Scientist: How does the starting design sit on its target, a DUF234 domain-containing protein from Gammaproteobacteria?

Target: MEGHSLEALVGQLYEERSRLSVGDFPLSERILGYWDRANVEIDLVAINEDEQRIRFGSCKRNPEKLPGSVTALREGAERFLSLHTRFVTWQQEHVAIAPSIPKHVREALRDKGVIAQSLTDLVEGL

Starting binder: MLEELIRLFEEKGGSSAKRRLLKAIVAFFEHRDDPEKAKRIFEAFVKDYPPEVVELFEKFAREN

In silico complex, binder last:
């Protein structure tokens, strides 16, 4: 996975959504992604201190790859939590993000307990 | 380069300019496989901006 333009765009969209009180994840800090590449491969780590919520996200340009990415996303989140133990008791959320997400992919993600967000979803209300 | 482009827009036109840029980038991503529509999105967006802004957006478009 080379080039980080999609991940950077998603991070900026999350920041704007939080600043304008749009959407479902107010941020308490700047959004984190791709930190600790040697141990954790997570495209998005969003933090809300007041609600004690942490959201881990995977971004794919091809939405058909999102359902297959769920196992790696959950494993990466577990490794992150083992290194950052203050979040272990928090509400943990997982999101899968692509420019567009067809209905069959959204259904597959819902069945896996993963939030689906397209770029269209993320710009809504801005 | 995306972060630099976003910073420039916010610096010059505030939150409104940043949001307009983000929406244009999303539209570009949504229509990347339709060259005529991607071209129209690019042309509509850049026509109101000075050359240095256009150059940054062109660089972003080439890299993505």
């Amino acid at each position: 996975m080379e080039g980080h333009s999609l991940e950077a765009l998603v991070g900026q969209l999350y920041e704007e959504r939080s600043r304008l009180s749009v959407g479902d994840f107010p941020l308490s800090e700047r959004i984190l992604g791709y930190w600790d590449r040697a141990n954790v491969e997570i495209d998005l780590v969003a933090i809300n201190e007041d609600e004690q919520r942490i959201r881990f996200g995977s971004c794919k340009r091809n939405p058909e790859k999102l359902p297959g990415s769920v196992t790696a996303l959950r494993e990466g989140a577990e490794r992150f939590l083992s290194l950052h133990t203050r979040f272990v008791t928090w509400q943990q959320e997982h999101v899968a993000i692509a420019p567009s997400i067809p209905k069959h992919v959204r259904e597959a993600l819902r069945d896996k307990g993963v939030i689906a967000q397209s770029l269209t979803d993320l710009v809504e209300g801005l | 380069m995306l972060e630099e482009l976003i910073r420039l827009f916010e610096e010059k036109g505030g939150s409104s300019a940043k949001r307009r840029l983000l929406k244009a980038i999303v539209a570009f991503f949504e229509h990347r496989d339709d060259p005529e529509k991607a071209k129209r999105i690019f042309e509509a967006f850049v026509k109101d901006y000075p050359p240095e802004v256009v150059e940054l957006f062109e660089k972003f478009a080439r890299e993505n």

Colleague: The binder's second helix lies along target Leu9, Leu13, Leu119 and Val123, with polar contacts around target Gln12 and Glu16. Its first helix and its tail touch the edges. All structures and binding effects here are computed, and none is measured. Each round is compared with the baseline, the best design so far.

Scientist: The first round puts methionine in place of Leu2, in helix one against target Leu9, and glutamate in place of Arg19, in helix two against target Leu20 and Leu126. Is that a predicted gain, a loss or neutral?

Colleague: A large loss. No reliable binding arrangement emerges, so contacts can't show which mutation is responsible.

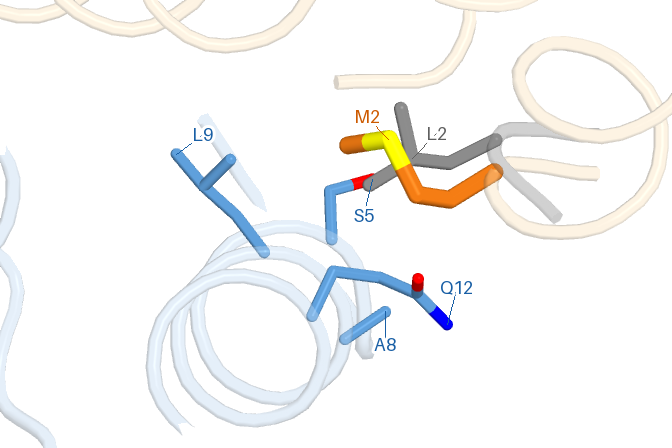
Methionine in place of Leu2 near target Ser5, Ala8 and Leu9, with old side chains gray, new ones orange and target residues blue. Throughout, dashed lines are the polar contacts of just the one model drawn; only those that persist from model to model count as bonds in the text.

Scientist: Take tyrosine in place of Leu22, mid-helix two against target Gln12, Leu13 and Glu16, and leucine in place of Phe60, which grazes target Ser5 from helix four. Is this modelled as a poorer binder?

Colleague: Yes, far poorer, and its placement is uncertain. Tyrosine may be too bulky for that central spot, though the two mutations aren't separated.

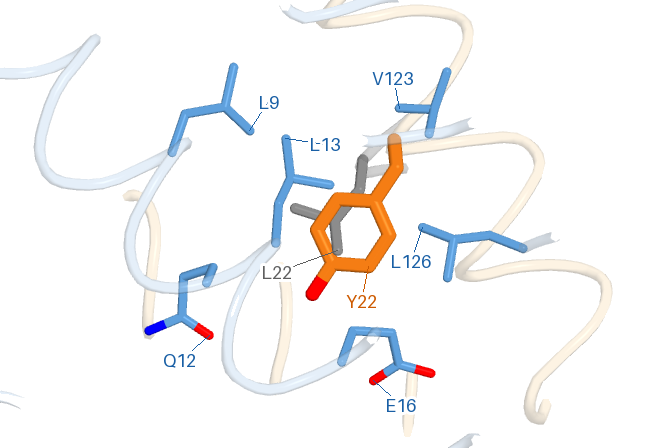
Tyrosine in place of Leu22, with target Gln12, Leu13 and Glu16.

Scientist: Now aspartate in place of Leu2, beside target Leu9, and valine in place of Lys23, which hydrogen-bonds from helix two to target Leu126's backbone. Is it expected to bind worse?

Colleague: Yes, worse, again without a dependable docked structure. Aspartate suits a leucine neighbor poorly, and valine's side chain cannot hydrogen-bond, so either could matter.

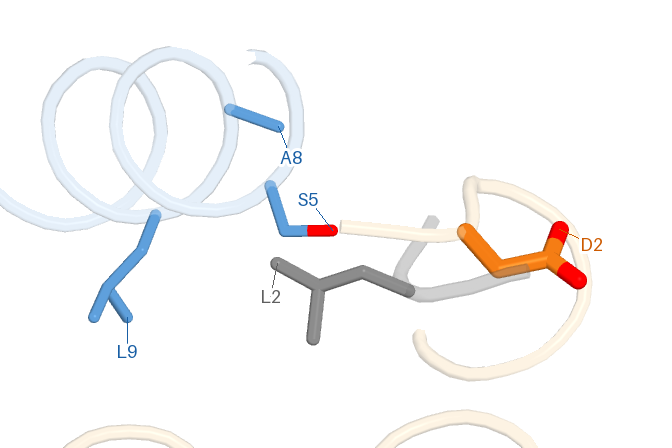
Aspartate in place of Leu2, with target Ser5, Ala8 and Leu9.

Scientist: In helix two, Val26 and Phe29 both touch target Leu9 and Leu119, and Val26 also reaches target Val123. Do alanine in place of Val26 and leucine in place of Phe29 reduce predicted affinity?

Colleague: No, they raise it, and this becomes the baseline. Both touch target Leu119, Leu29 adds target Met1, and binder Leu22 now reaches target Leu9. Smaller side chains may let the helix settle better.

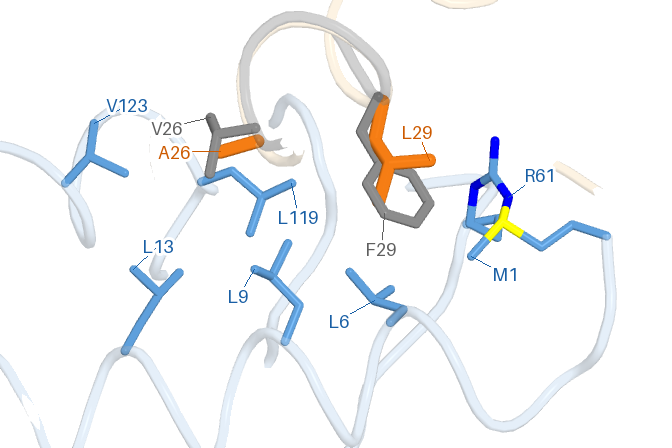
Leucine in place of Phe29 and alanine in place of Val26, with target Met1, Leu9, Leu119 and Val123.

Scientist: How would you class the prediction for tryptophan in place of Ser15, which brushes target Glu16 and Arg19 from helix two, with isoleucine in place of Leu29, against target Met1 and Leu119?

Colleague: As a large loss. Trp15 lies against those two charged residues, Ile29 trades target Met1 for Pro99, and binder Leu22 loses target Leu9. Either the big ring or isoleucine's branching could shift the helix.

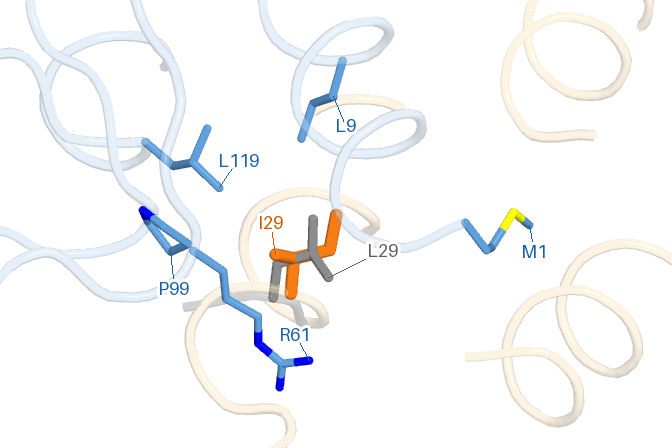
Isoleucine in place of Leu29, with target Met1, Pro99 and Leu119.

Scientist: Next is isoleucine in place of Glu30, which hydrogen-bonds from helix two to target Thr120, and threonine in place of Val46, in helix three with no lasting target contact. A poorer predicted binder?

Colleague: No, a better one, and both mutations carry forward. Ile30 rests on target Pro99 and Leu119, while Thr46 stays off the interface. Covering that nonpolar patch is the likelier explanation, though Ile30 isn't tested alone.

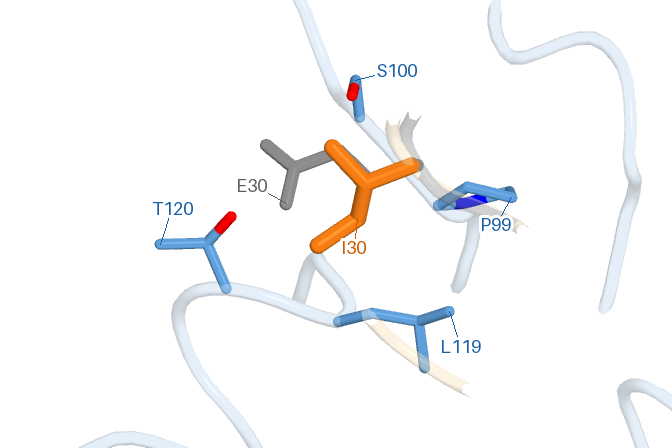
Isoleucine in place of Glu30, with target Pro99, Leu119 and Thr120.

Scientist: Consider arginine in place of Lys23, the backbone partner of target Leu126, and tyrosine in place of Phe60, just touching target Ser5. Is modelled binding going to be worse?

Colleague: Yes, worse. Arg23 keeps the hydrogen bond and leans on target Val123, and Tyr60 meets target Met1 and Ser5. Binder Ser15 loses a hydrogen bond to target Glu16, perhaps because the larger groups nudge the binder.

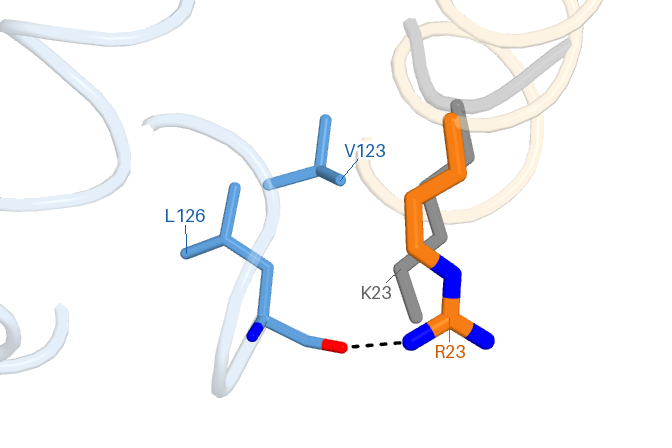
Arginine in place of Lys23, with target Val123 and Leu126.

Scientist: Ala26 now touches target Leu119, and Leu29 target Pro99 and Leu119. Does restoring valine in place of Ala26 and phenylalanine in place of Leu29 lower computed affinity?

Colleague: Yes, it lowers it. Both reach more of the target, including Leu9, but binder Leu22 loses target Leu9 and binder Ile30 loses target Pro99 and Leu119. Their bulk seems to hold their neighbors away.

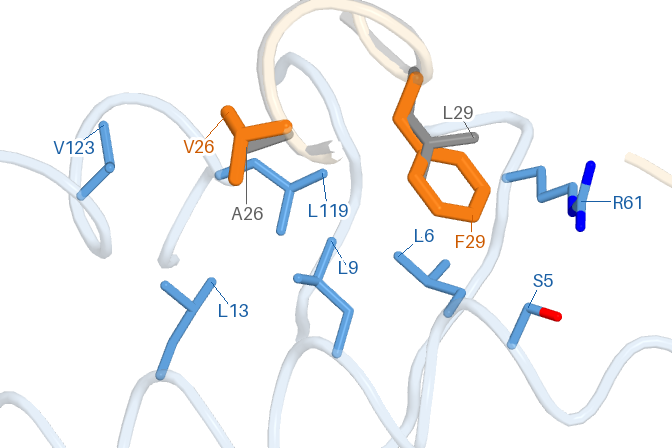
Phenylalanine in place of Leu29 and valine in place of Ala26, with target Leu6, Leu9, Leu13 and Leu119.

Scientist: What about phenylalanine in place of Leu29, from that same position, with tyrosine in place of Ile25, in helix two against target Leu9? Predicted gain, loss or neutral?

Colleague: Loss. Tyr25 keeps target Leu9, and Phe29 spreads to target Ser5, Leu6, Leu9 and Arg61. Every comparison involving Phe29 favors the design with leucine, which suggests the ring fits less well, although another mutation always accompanies it.

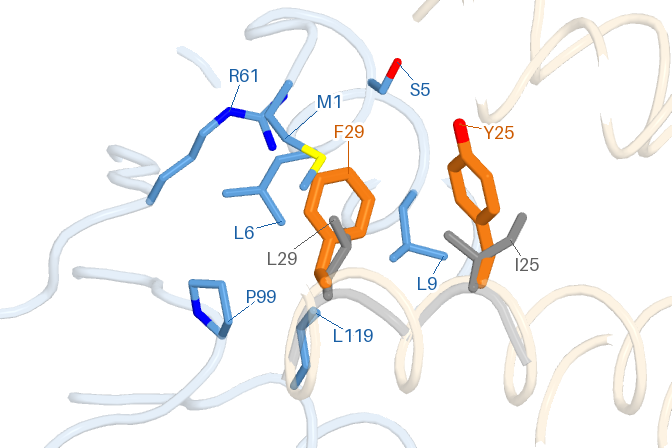
Phenylalanine in place of Leu29 and tyrosine in place of Ile25, with target Ser5, Leu9 and Leu119.

Scientist: Here is methionine in place of Leu22, on target Leu9, Gln12 and Leu13, and leucine in place of Ile30, on target Pro99 and Leu119. Is the modelled binder poorer than the baseline?

Colleague: Yes, poorer. Met22 adds target Glu16, Leu30 trades target Leu119 for Ser100, and binder Lys18 loses its hydrogen bond to target Gln12. Shape apparently matters here as well as hydrophobicity.

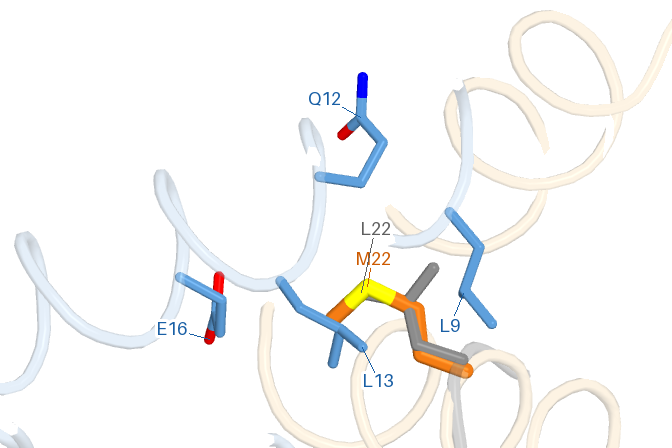
Methionine in place of Leu22, with target Leu9, Gln12, Leu13 and Glu16.

Scientist: Suppose we have glycine in place of Ala26, on target Leu119, and serine in place of Asn64, the tail residue against target Met1. Should we expect worse binding?

Colleague: Yes, much worse. Gly26 only skims target Leu9 and Leu119, while Ser64 makes a backbone hydrogen bond with target Arg61. Glycine removes a packing methyl group and tends to destabilize helices, making it the likelier cause.

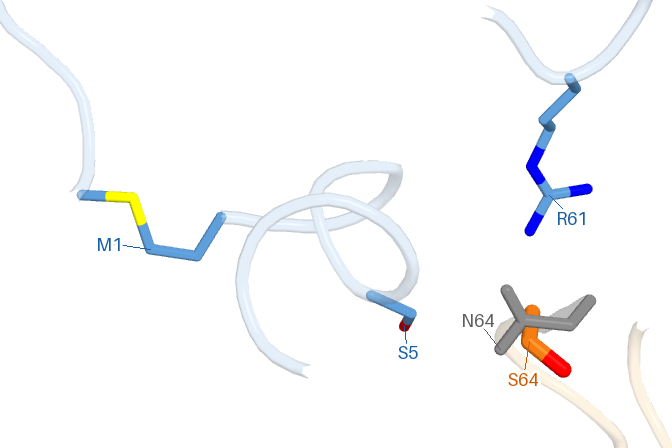
Serine in place of Asn64, with target Met1, Ser5 and Arg61.

Scientist: Loop residue Arg32 lies against target Arg61, positive beside positive, and Ala44 in helix three has no regular target contact. Do proline in place of Arg32 and glutamate in place of Ala44 reduce predicted affinity?

Colleague: Yes, they reduce it. Neither new residue holds a contact. Losing arginine's packing, or constraining the loop, may outweigh the relief from repulsion.

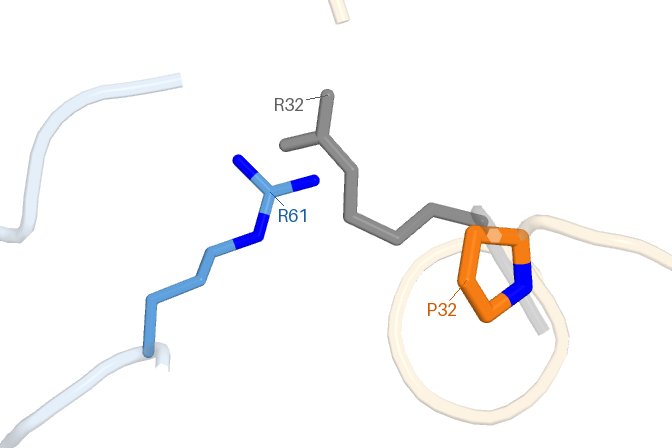
Proline in place of Arg32, with target Arg61.

Scientist: Then tyrosine in place of Ile6, in helix one on target Gln12, and isoleucine in place of Lys18, in helix two, which hydrogen-bonds to target Gln12 and salt-bridges target Glu16. Which way does the prediction go?

Colleague: It's a loss. Tyr6 adds target Ala8, but Ile18 hardly reaches target Glu16, and binder Leu2 loses target Leu9. Giving up lysine's polar bonds is a plausible cost.

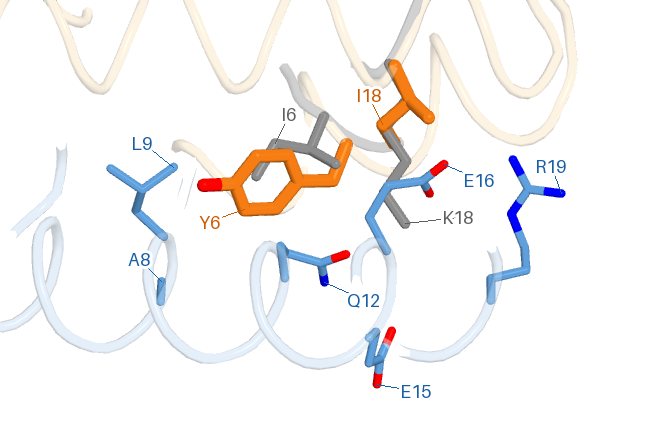
Isoleucine in place of Lys18 and tyrosine in place of Ile6, with target Ala8, Gln12 and Glu16.

Scientist: Is the predicted binder poorer with histidine in place of Lys18, the partner of target Gln12 and Glu16, and isoleucine in place of Lys23, the partner of target Leu126?

Colleague: Yes, far poorer, with no trustworthy placement. Histidine is shorter and mostly uncharged, and isoleucine is nonpolar, so two polar anchors are probably lost together.

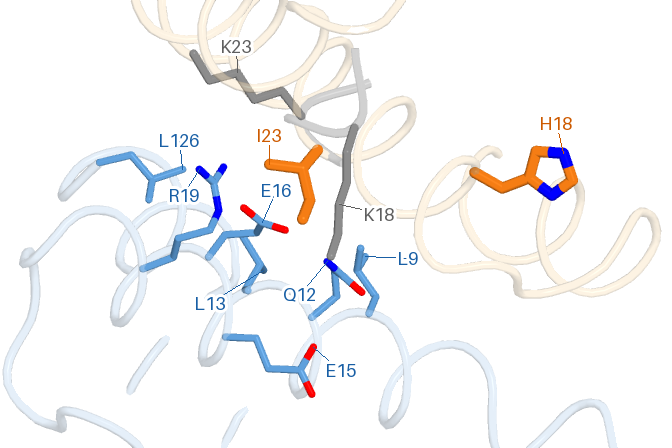
Isoleucine in place of Lys23 and histidine in place of Lys18, with target Gln12, Glu16 and Leu126.

Scientist: Take glutamate in place of Arg19, now against target Glu16, Leu20 and Leu126, with threonine in place of Asn64, on target Met1. Is it expected to bind worse?

Colleague: Yes, worse. Binder Glu19 forms a salt bridge with the target's Arg19, but approaches negative target Glu16 and loses target Leu126. Binder Ser15's hydrogen bond goes too, and Thr64 only grazes target Arg61. One new charge pair apparently cannot compensate.

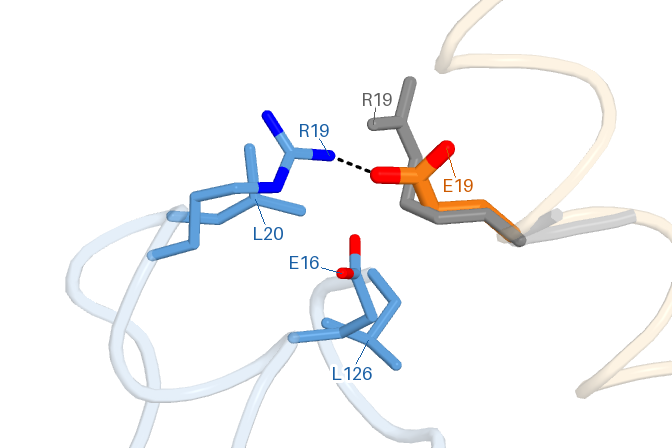
Glutamate in place of binder Arg19, with target Glu16, Arg19, Leu20 and Leu126.

Scientist: Does computed affinity fall with proline in place of Ser15, which hydrogen-bonds to target Glu16, and proline in place of Arg32, against target Arg61?

Colleague: Yes, it falls. Neither proline keeps a stable contact. The missing hydrogen bond could contribute, but Pro32 also appeared in an earlier loss.

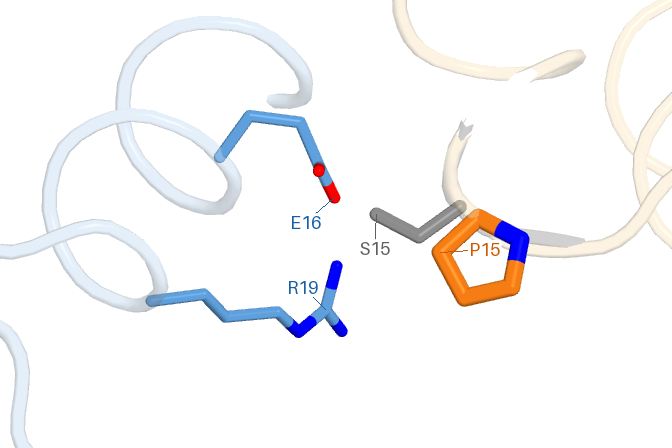
Proline in place of Ser15, with target Glu16 and Arg19.

Scientist: Now isoleucine in place of Leu2, on target Ser5 and Leu9, and leucine in place of Glu63, in helix four with no persistent contact. Gain, loss or neutral in the predictions?

Colleague: About neutral, so the baseline stays. Ile2 keeps target Leu9 but drops Ser5, and Leu63 just brushes target Glu2. These edge positions seem to tolerate such changes.

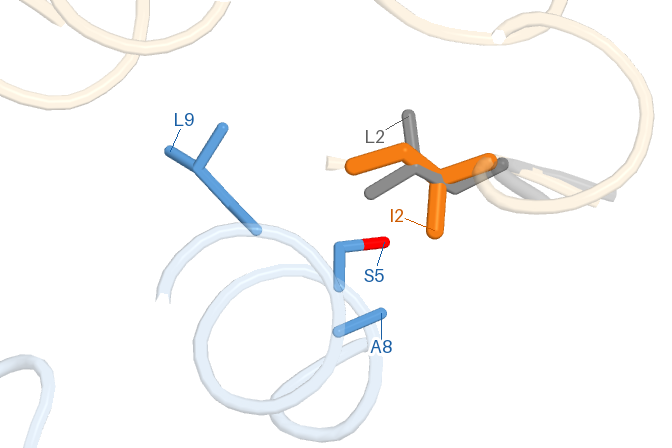
Isoleucine in place of Leu2, with target Ser5, Ala8 and Leu9.

Scientist: And valine in place of Leu2, on target Ser5 and Leu9, with methionine in place of Ile25, also on target Leu9? Is that modelled as a poorer binder?

Colleague: No, a better one, and both mutations stay. Val2 touches only target Ser5, and Met25 keeps target Leu9. Binder Glu3 gains packing with target Ala8, and binder Lys18 with target Gln12. A shorter residue beside a flexible one may let the helices sit closer.

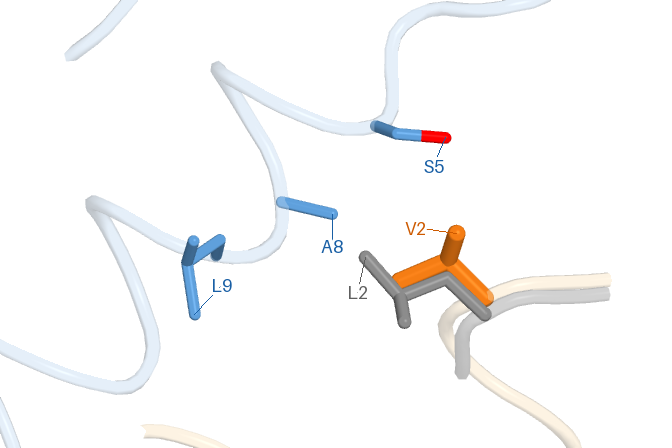
Valine in place of Leu2, with target Ser5, Ala8 and Leu9.

Scientist: Which design is best overall?

Colleague: That last one, carrying Val2, Met25, Ala26, Leu29, Ile30 and Thr46. It is predicted to bind far better than the start, with a confidently modelled interface.

Final binder: MVEELIRLFEEKGGSSAKRRLLKAMAAFLIHRDDPEKAKRIFEAFTKDYPPEVVELFEKFAREN

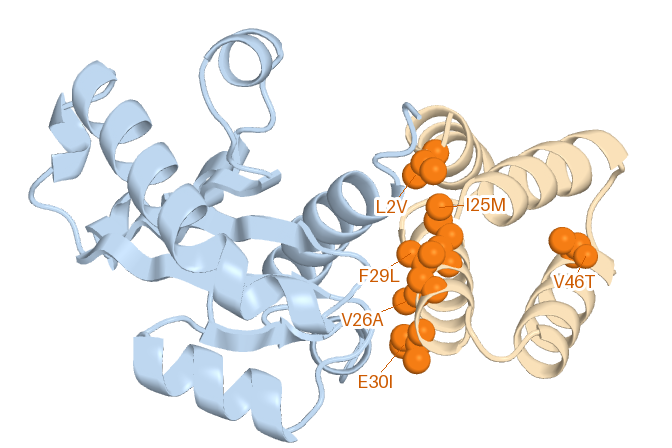
The final complex, with the target pale blue, the binder pale orange and side chains that differ from the start as orange spheres.

Scientist: So what does this target want from a binder?

Colleague: The predictions favor a helix with a closely fitted nonpolar face: Leu22 and Met25 over target Leu9, small Ala26 against target Leu119, and Leu29 and Ile30 over target Pro99 and Leu119. A modest nonpolar residue such as valine suits binder position 2.

Around that face they favor Ser15 and Lys18 bonding to target Glu16, with Lys18 also reaching target Gln12, and the long, positive Arg19 and Lys23 against target Leu126.

They disfavor designs with aromatic rings at binder positions 15, 22, 25 or 29, glycine at 26, glutamate at 19, proline at 15 or 32, or either of those lysines replaced. Since the mutations come in pairs, these individual preferences are inferences. Extra contacts often accompany weaker predicted binding, so look for side chains that let their neighbors reach the target too.